Nanobody variants against a GreA/GreB C-terminal domain-containing protein

The target, a transcription elongation factor GreA/GreB C-terminal domain-containing protein from Colwelliaceae: MKKPKLIISHEDYDGLHSMIENEEFAPSHALLIDELERAKTVDKVKLPSNVVRMNSTVTFTMLSTQKTFALKLVYPKDTKETGTLSILTPVGSALIGLSIGQEIEWPLGNSKTTIVHIDSIEYSE

The starting binder, a 115-residue nanobody: QLQLVESGGGLVQAGGSMRLSCAASRNDFIYSMGWHRQAPGKQRELVAKIYGSSTDYADSVKGRFTISRDNTKNTVYLQMNSLKVEDTAVYYCAALLIFEYHPYWGQGTQVTVSS

Structure prediction before any mutation:
């Protein structure tokens, strides 16, 4: 099951593009590049409050394991030892643009899949 | 911390076959596993990668190498057929966890193909 079309603010789109141009390629870069190429950009004020965006704290559940995580989605330069999730990680790139209650099927390296469910989003400017 | 253990390397004559194995020490939300290699004086290069139902191969090994996994053992394999002297390298297992940007690496196993 493919991730839905990405809806993202102009500001986050520009920030992600700038990051990709200035960072060494990693395995997750291909996924994020594809998402950005398919993206619909909107003004920040029109982005619904229930959508994952850069610097939001996302609570999500991996349904295959029932484990729940709460992590702030950040650019690599803002990564901390705990509590943050870089956009360049496989999970980070999959979460951007998803809405509360939305699910995405995620392949695991051991041929299993998991469903990632967006439980809640907290964002402050 | 994830540990990766390679096995199966050694000496083989050109045209021969060899199978490498890589076992992960635990199941910590692995996104991808694969093999890289580094020949003397060269940069480490991707050989093969498996993630979900997908595989990627370097052009130089397509049709000769096959990556596979055992879903019950957190183990991936690299079947290397029609080996060439140019395949001589240290082969490193790599694994990328879903929450991390940089992969974990094994210690490497030497593959030597003699003419």
């Amino acid at each position: 099951m493919k991730k839905p079309k990405l809806i993202i603010s102009h500001e986050d789109y520009d920030g992600l593009h700038s990051m990709i141009e200035n960072e060494e390629f990693a395995p997750s870069h291909a996924l994020l590049i594809d998402e950005l190429e398919r993206a619909k950009t909107v003004d920040k004020v029109k982005l619904p409050s229930n959508v994952v965006r850069m610097n939001s704290t996302v609570t999500f559940t991996m349904l295959s394991t029932q484990k729940t995580f709460a992590l702030k989605l950040v650019y690599p330069k803002d990564t901390k030892e705990t509590g943050t999730l870089s956009i360049l990680t496989p999970v980070g790139s999959a979460l951007i643009g998803l809405s509360i209650g939305q699910e995405i099927e995620w392949p695991l390296g051991n041929s299993k899949t998991t469903i990632v469910h967006i439980d809640s989003i907290e964002y402050s400017e | 911390q994830l540990q990766l253990v390679e096995s199966g390397g050694g000496l083989v004559q050109a045209g021969g076959s060899m199978r490498l194995s890589c076992a992960a020490s635990r199941n910590d939300f692995i996104y991808s596993m694969g093999w890289h290699r580094q020949a003397p004086g060269k940069q480490r290069e991707l050989v093969a990668k498996i993630y979900g139902s997908s595989t990627d191969y370097a052009d130089s090994v397509k049709g000769r190498f096959t990556i596979s996994r055992d879903n019950t053992k957190n183990t991936v394999y690299l079947q290397m057929n029609s080996l060439k002297v140019e395949d001589t390298a240290v082969y490193y297992c790599a694994a990328l966890l879903i929450f991390e940007y940089h992969p974990y690496w094994g210690q490497g196993t030497q593959v030597t193909v003699s003419s």

The site is largely hydrophobic. Target strands supply F60, M62, F69, L71, L85, S86, W106 and P107, helices add P27, P90 and V91, and loops contribute P76, L88 and the stretch from L108 to S111. The starting binder sets CDR3 residues I98 and F99 around target V91, while CDR1 and framework residues R69 and N71 meet the G109 loop. Numbering is sequential along each chain and follows no antibody scheme.

No experiment stands behind these structures or binding outcomes; all are computed predictions.

The first candidate carries Y101→E in CDR3, and it seems from the prediction to bind more strongly than the starting design. Tyrosine lies against target A26 and L88. Glutamate keeps L88, reaches P76 and forms a hydrogen bond with S86. That polar contact plausibly outweighs the loss of binder N71's hydrogen bond to target S111 and binder L96's contact with target P27. This variant becomes the current lead.

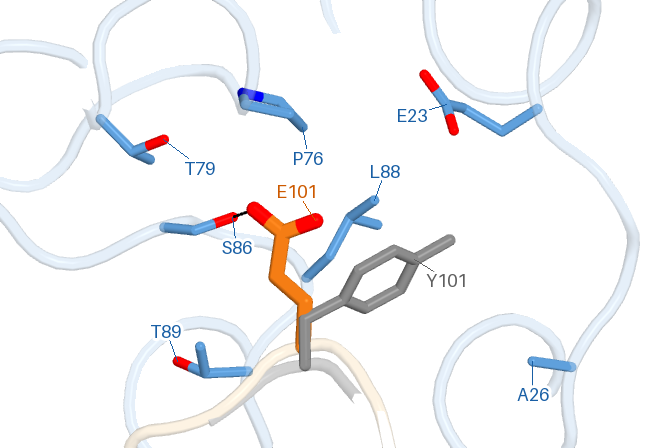
Y101→E, with the old side chain gray, the new one orange and target residues, including A26, P76, S86 and L88, blue. Each close-up shows one of several predicted models, with close polar atoms joined by dashes; some don't hold up in repeat predictions, and the text doesn't count them.

With Y31→P in CDR1, the binder is expected to underperform the current lead. Proline touches target P90 and W106 just as tyrosine does, and binder F29 gains target L108, so the contacts do not explain the drop. Proline may restrict the loop's backbone or cover the patch less fully than an aromatic ring. Y31 stays.

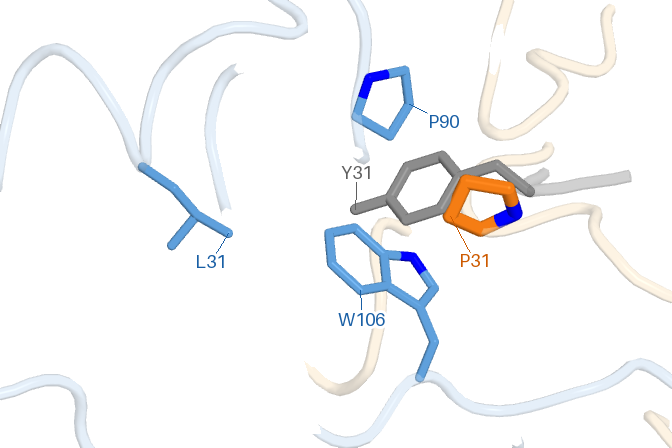
Y31→P beside target L31, P90 and W106.

Against the target, the Y51→V form is predicted to perform better than the current lead. The CDR2 tyrosine has no stable partner, whereas valine grazes target P107, and binder L96 regains target P27. The direct contact is minor, so the benefit may come from a compact side chain letting the binder settle more easily. V51 is carried forward with E101.

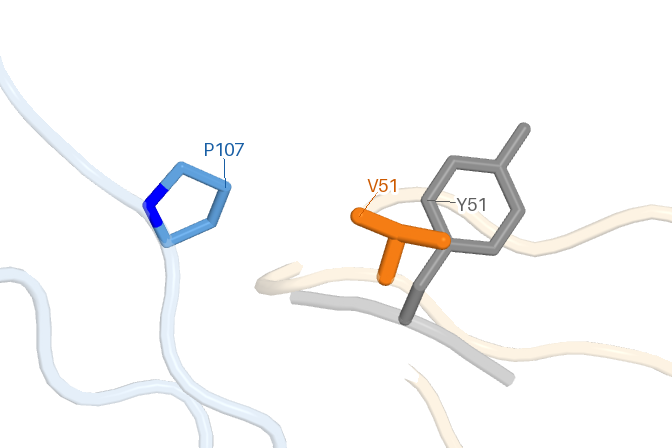
Y51→V near target P107.

Under the paired swaps I30→L in CDR1 and I98→A in CDR3, modelled binding is better. Leucine keeps the backbone hydrogen bond to target G109 and now also rests against that residue. Alanine gives up isoleucine's packing with target M62, V91 and W106 but preserves the backbone bond to V91. Binder F99 gains target M62, perhaps using the vacated room, and binder Y31 gains target P107. Neither swap can be credited alone, and both enter the current lead.

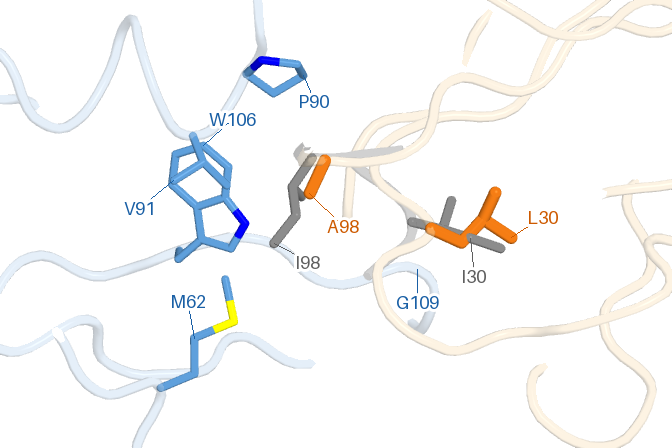
I30→L and I98→A with target M62, P90, V91, W106 and G109.

Predicted binding after A98→I and F99→L in CDR3 is far worse than that of the current lead. Isoleucine recovers packing with target M62 and V91, but leucine lacks the phenylalanine's reach to F60, M62 and L71. Binder Y31 and V51 also lose target P107, and binder P103 loses target P27. Bulk at 98 apparently cannot replace the ring at 99, though this pair does not separate the effects. Neither swap is kept.

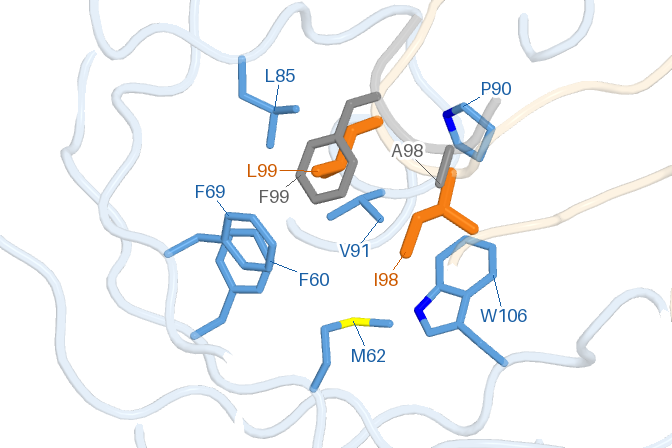
A98→I and F99→L among target F60, M62, F69, L85 and V91.

The L30→H variant appears, as modelled, to bind less strongly than the current lead. Leucine's backbone bond and packing with target G109 give way to glancing contact along P107 to G109. Binder S53 gains target S111, while binder L96 loses target P27. The more polar ring probably shifts CDR1 out of its hydrogen-bonding position. L30 stays.

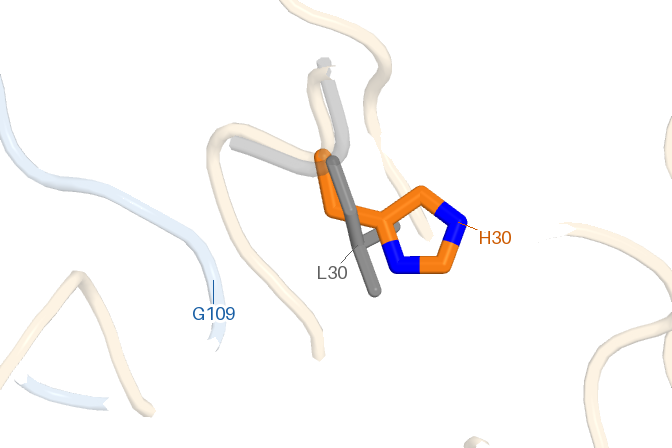
L30→H next to target G109.

With N27→A in CDR1, the binder is expected to track the current lead closely. Asparagine only brushes target G109, and alanine has no lasting contact, which suggests that the amide contributes little at this edge of the interface. The swap is not adopted.

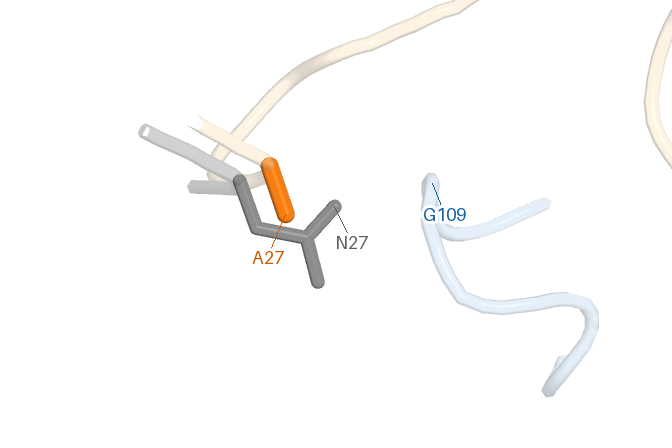
N27→A near target G109.

The S53→T form performs on a par with the current lead in the prediction. Serine in CDR2 is just within reach of target S111, and threonine, with its extra methyl group, sits against it. Added contact with a small polar loop residue seems to be worth little, and S53 is retained.

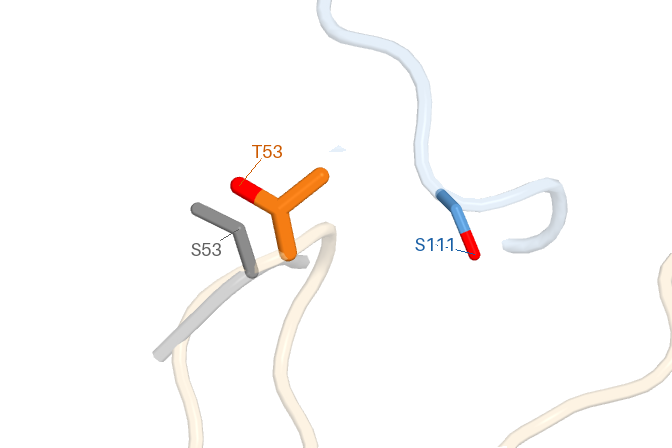
S53→T beside target S111.

Under F99→L alone, computed binding is far worse. Leucine still meets target F60, F69, L85 and V91 but loses M62 and L71, and binder E101 slips off target P76. Hydrophobicity by itself appears insufficient, since a shorter, branched side chain cannot span this pocket as the flat ring does. This swap could also account for the large drop seen when it is paired with A98→I. F99 stays.

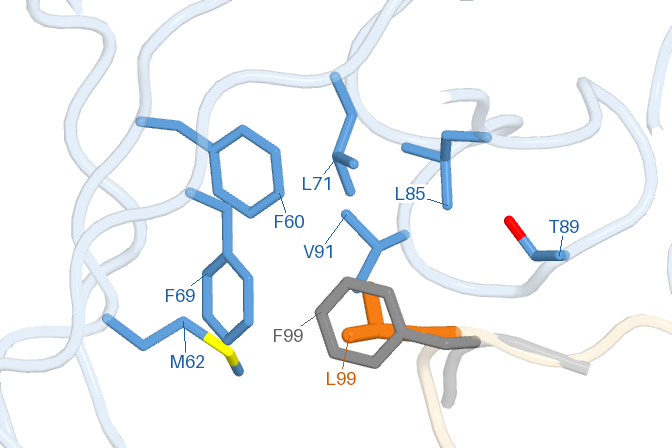
F99→L among target F60, M62, F69, L71, L85 and V91.

After F99→N, predicted binding is far worse than that of the current lead. Asparagine merely skims target L85, T89 and V91, so the ring's packing is gone, and a small polar amide is presumably a poor match for this nonpolar pocket. Binder D28 gains a salt bridge to target K67 amid other shifts, but that does not compensate. The candidate is dropped.

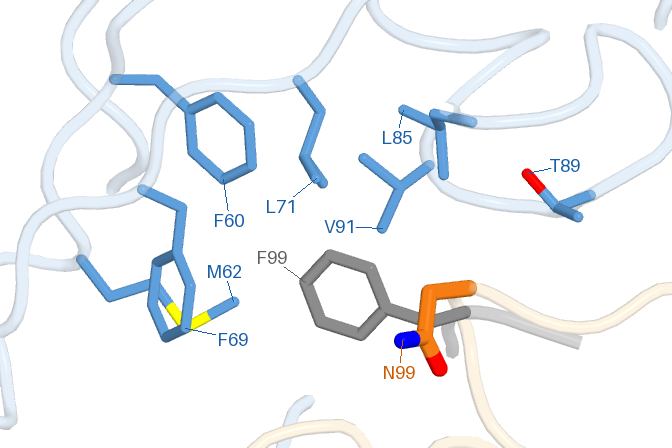
F99→N with target F60, F69, L85, T89 and V91.

It seems from the model that the Y31→F variant binds about as strongly as the current lead. Both rings lie against target P90, W106 and P107, and aromatic faces generally pair well with proline and tryptophan. The tyrosine hydroxyl therefore looks dispensable, but with no clear gain Y31 remains.

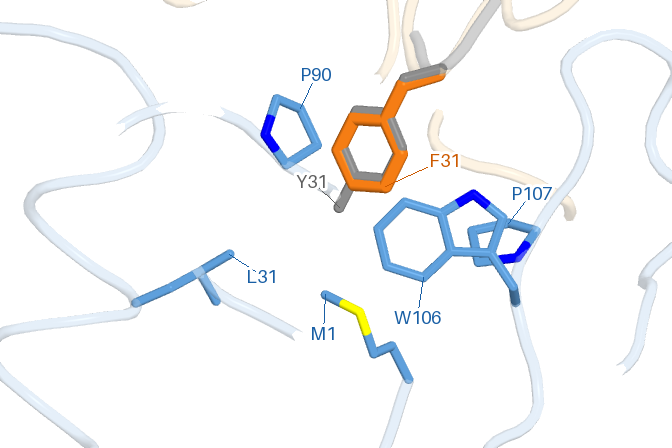
Y31→F with target P90, W106 and P107.

With V51→Y in CDR2 and F99→V in CDR3, the binder is expected to fall far below the current lead. No reliable bound arrangement emerges, so what replaces the contacts with target P107 and the hydrophobic pocket cannot be described. Tyrosine at 51 and smaller residues at 99 each fare worse in earlier candidates, so both swaps may contribute. Both are discarded.

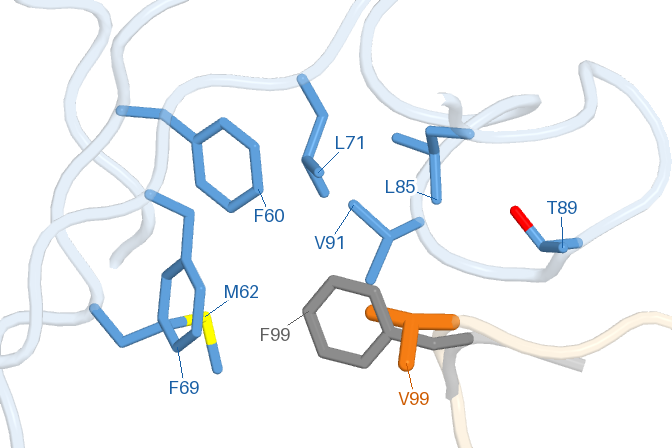
The F99→V swap of this pair, with target F60, M62, F69, L71, L85 and V91.

Against the target, the P103→V form is computed to perform worse than the current lead. This CDR3 proline rests on target P27, which valine hardly reaches, and binder F99 loses target L85. Proline's rigid ring may both supply a contact and hold the loop in a shape that seats F99. P103 stays.

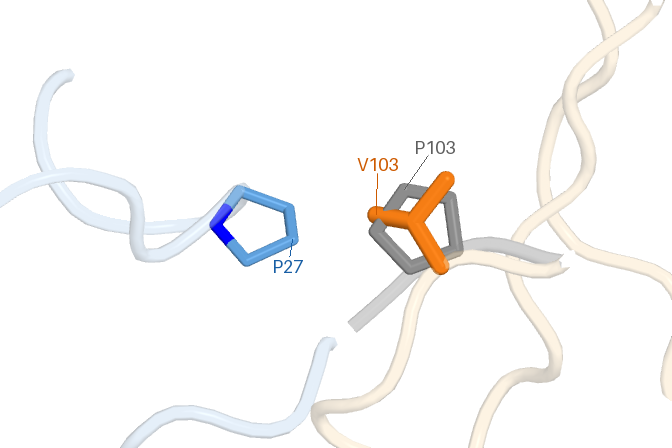
P103→V beside target P27.

Under F99→W, predicted binding is far worse. Tryptophan touches the same pocket residues as phenylalanine, and the losses appear elsewhere: binder L30's backbone bond to target G109, binder F29's contact with target F69 and binder V51's with target P107. Binder H36 newly meets target F25. The larger ring may fit only by displacing the rest of the nanobody, and it is not kept.

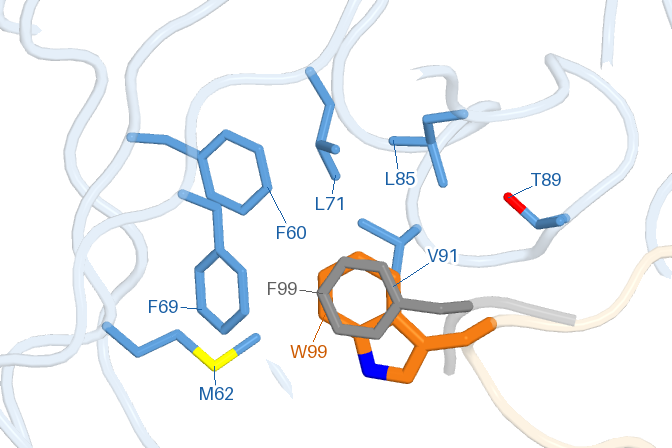
F99→W among target F60, M62, F69, L71, L85 and V91.

Modelled binding after the reversal E101→Y is worse than that of the current lead. Tyrosine keeps target L88 and turns toward target F25 and H29, giving up P76 and the hydrogen bond to S86. Binder F99 and P103 lose target L85 and P27, respectively. The result agrees with the first candidate and suggests that glutamate helps anchor CDR3. E101 stays.

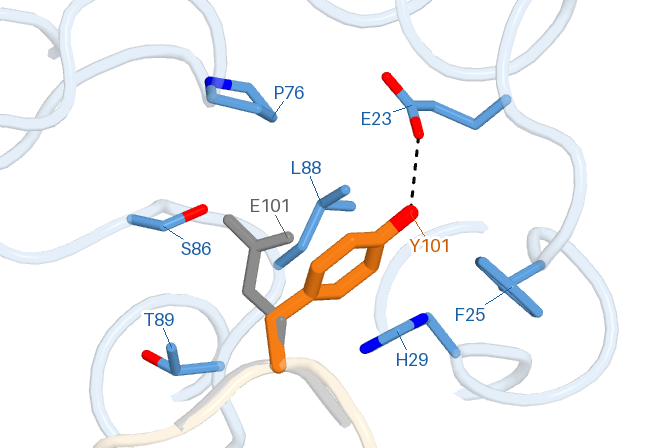
E101→Y with target F25, H29, P76, S86 and L88.

The variant combining S53→T in CDR2 and L97→I in CDR3 is predicted to bind less strongly than the current lead. Threonine again meets target S111, and either residue at 97 only grazes target P90, but binder L96 and P103 both come away from target P27. Because S53→T alone is about neutral, L97→I is the likelier cause, perhaps through branching close to the loop's backbone. Neither is adopted.

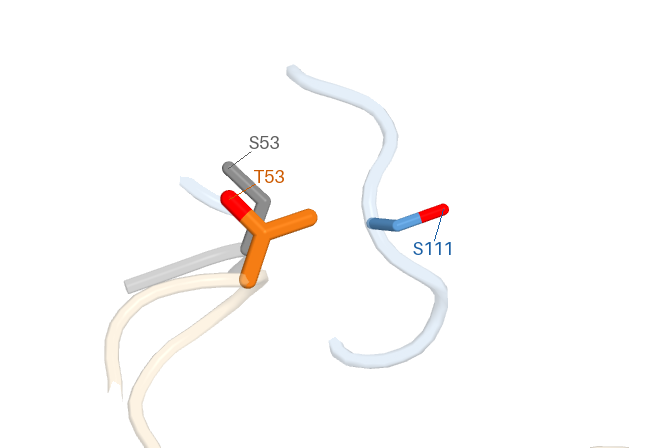
The S53→T swap of this pair, beside target S111.

With F29→I in CDR1 and E100→S in CDR3, the binder is expected to underperform the current lead. Isoleucine keeps target M62 but loses target F69, and the hydrogen bonds from binder L30 and R69 to target G109 disappear. Position 100 remains in marginal contact with target L88, T89 and P90. The contacts point toward the lost ring at 29, although the swaps are not tested separately. Both are dropped.

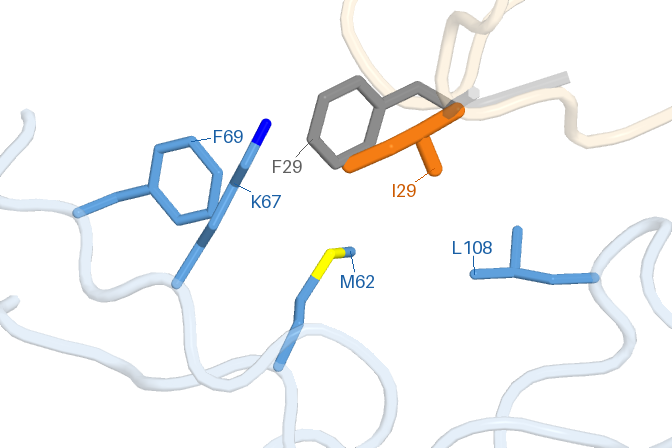
The F29→I swap of this pair, with target M62, K67, F69 and L108.

The E101→N form performs far worse than the current lead in the prediction. Asparagine sits against target L88 and T89, without glutamate's contact with P76 or its hydrogen bond to S86. Polarity alone seems not to suffice, and glutamate's length, its charge or both may matter. E101 is retained.

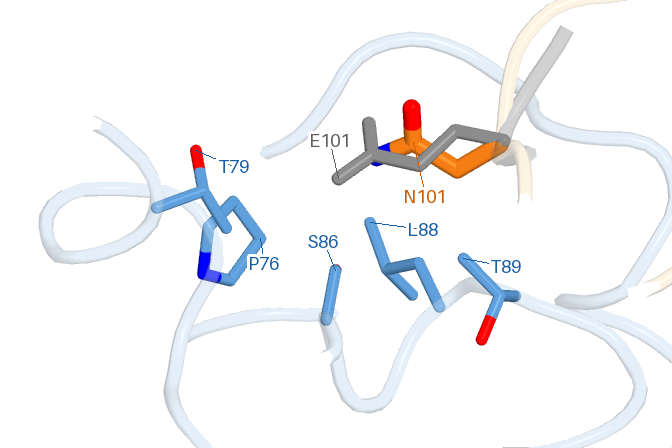
E101→N with target P76, T79, S86, L88 and T89.

The best design overall carries I30→L, Y51→V, I98→A and Y101→E. It is predicted to bind far better than the start, and its interface is modelled with confidence.

Its sequence: QLQLVESGGGLVQAGGSMRLSCAASRNDFLYSMGWHRQAPGKQRELVAKIVGSSTDYADSVKGRFTISRDNTKNTVYLQMNSLKVEDTAVYYCAALLAFEEHPYWGQGTQVTVSS

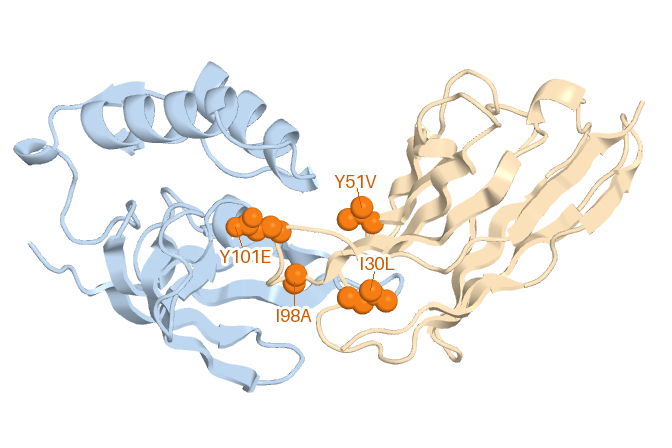
The whole final complex, with the target pale blue, the binder pale orange and the side chains that differ from the start as orange spheres.

The predictions favor a binder built around phenylalanine at 99, seated among target F60, M62, F69, L71, L85 and V91. Nearby they favor glutamate at 101, long enough to hydrogen-bond with target S86, and proline at 103 against target P27. Alanine at 98 and leucine at 30 are favored as a pair, preserving backbone hydrogen bonds to target V91 and G109. Binder position 31 suits an aromatic ring, either tyrosine or phenylalanine, over target P90, W106 and P107. At 51, compact valine is preferred to tyrosine, and phenylalanine at 29 and leucine at 97 are probably worth keeping, though that evidence comes from paired swaps.

The largest predicted penalties come from making binder position 99 smaller, larger or polar, and from shortening 101 to asparagine. Proline at 31, histidine at 30, tyrosine at 101 and valine at 103 are also disfavored, while the modest swaps at peripheral positions 27 and 53 make little predicted difference on their own.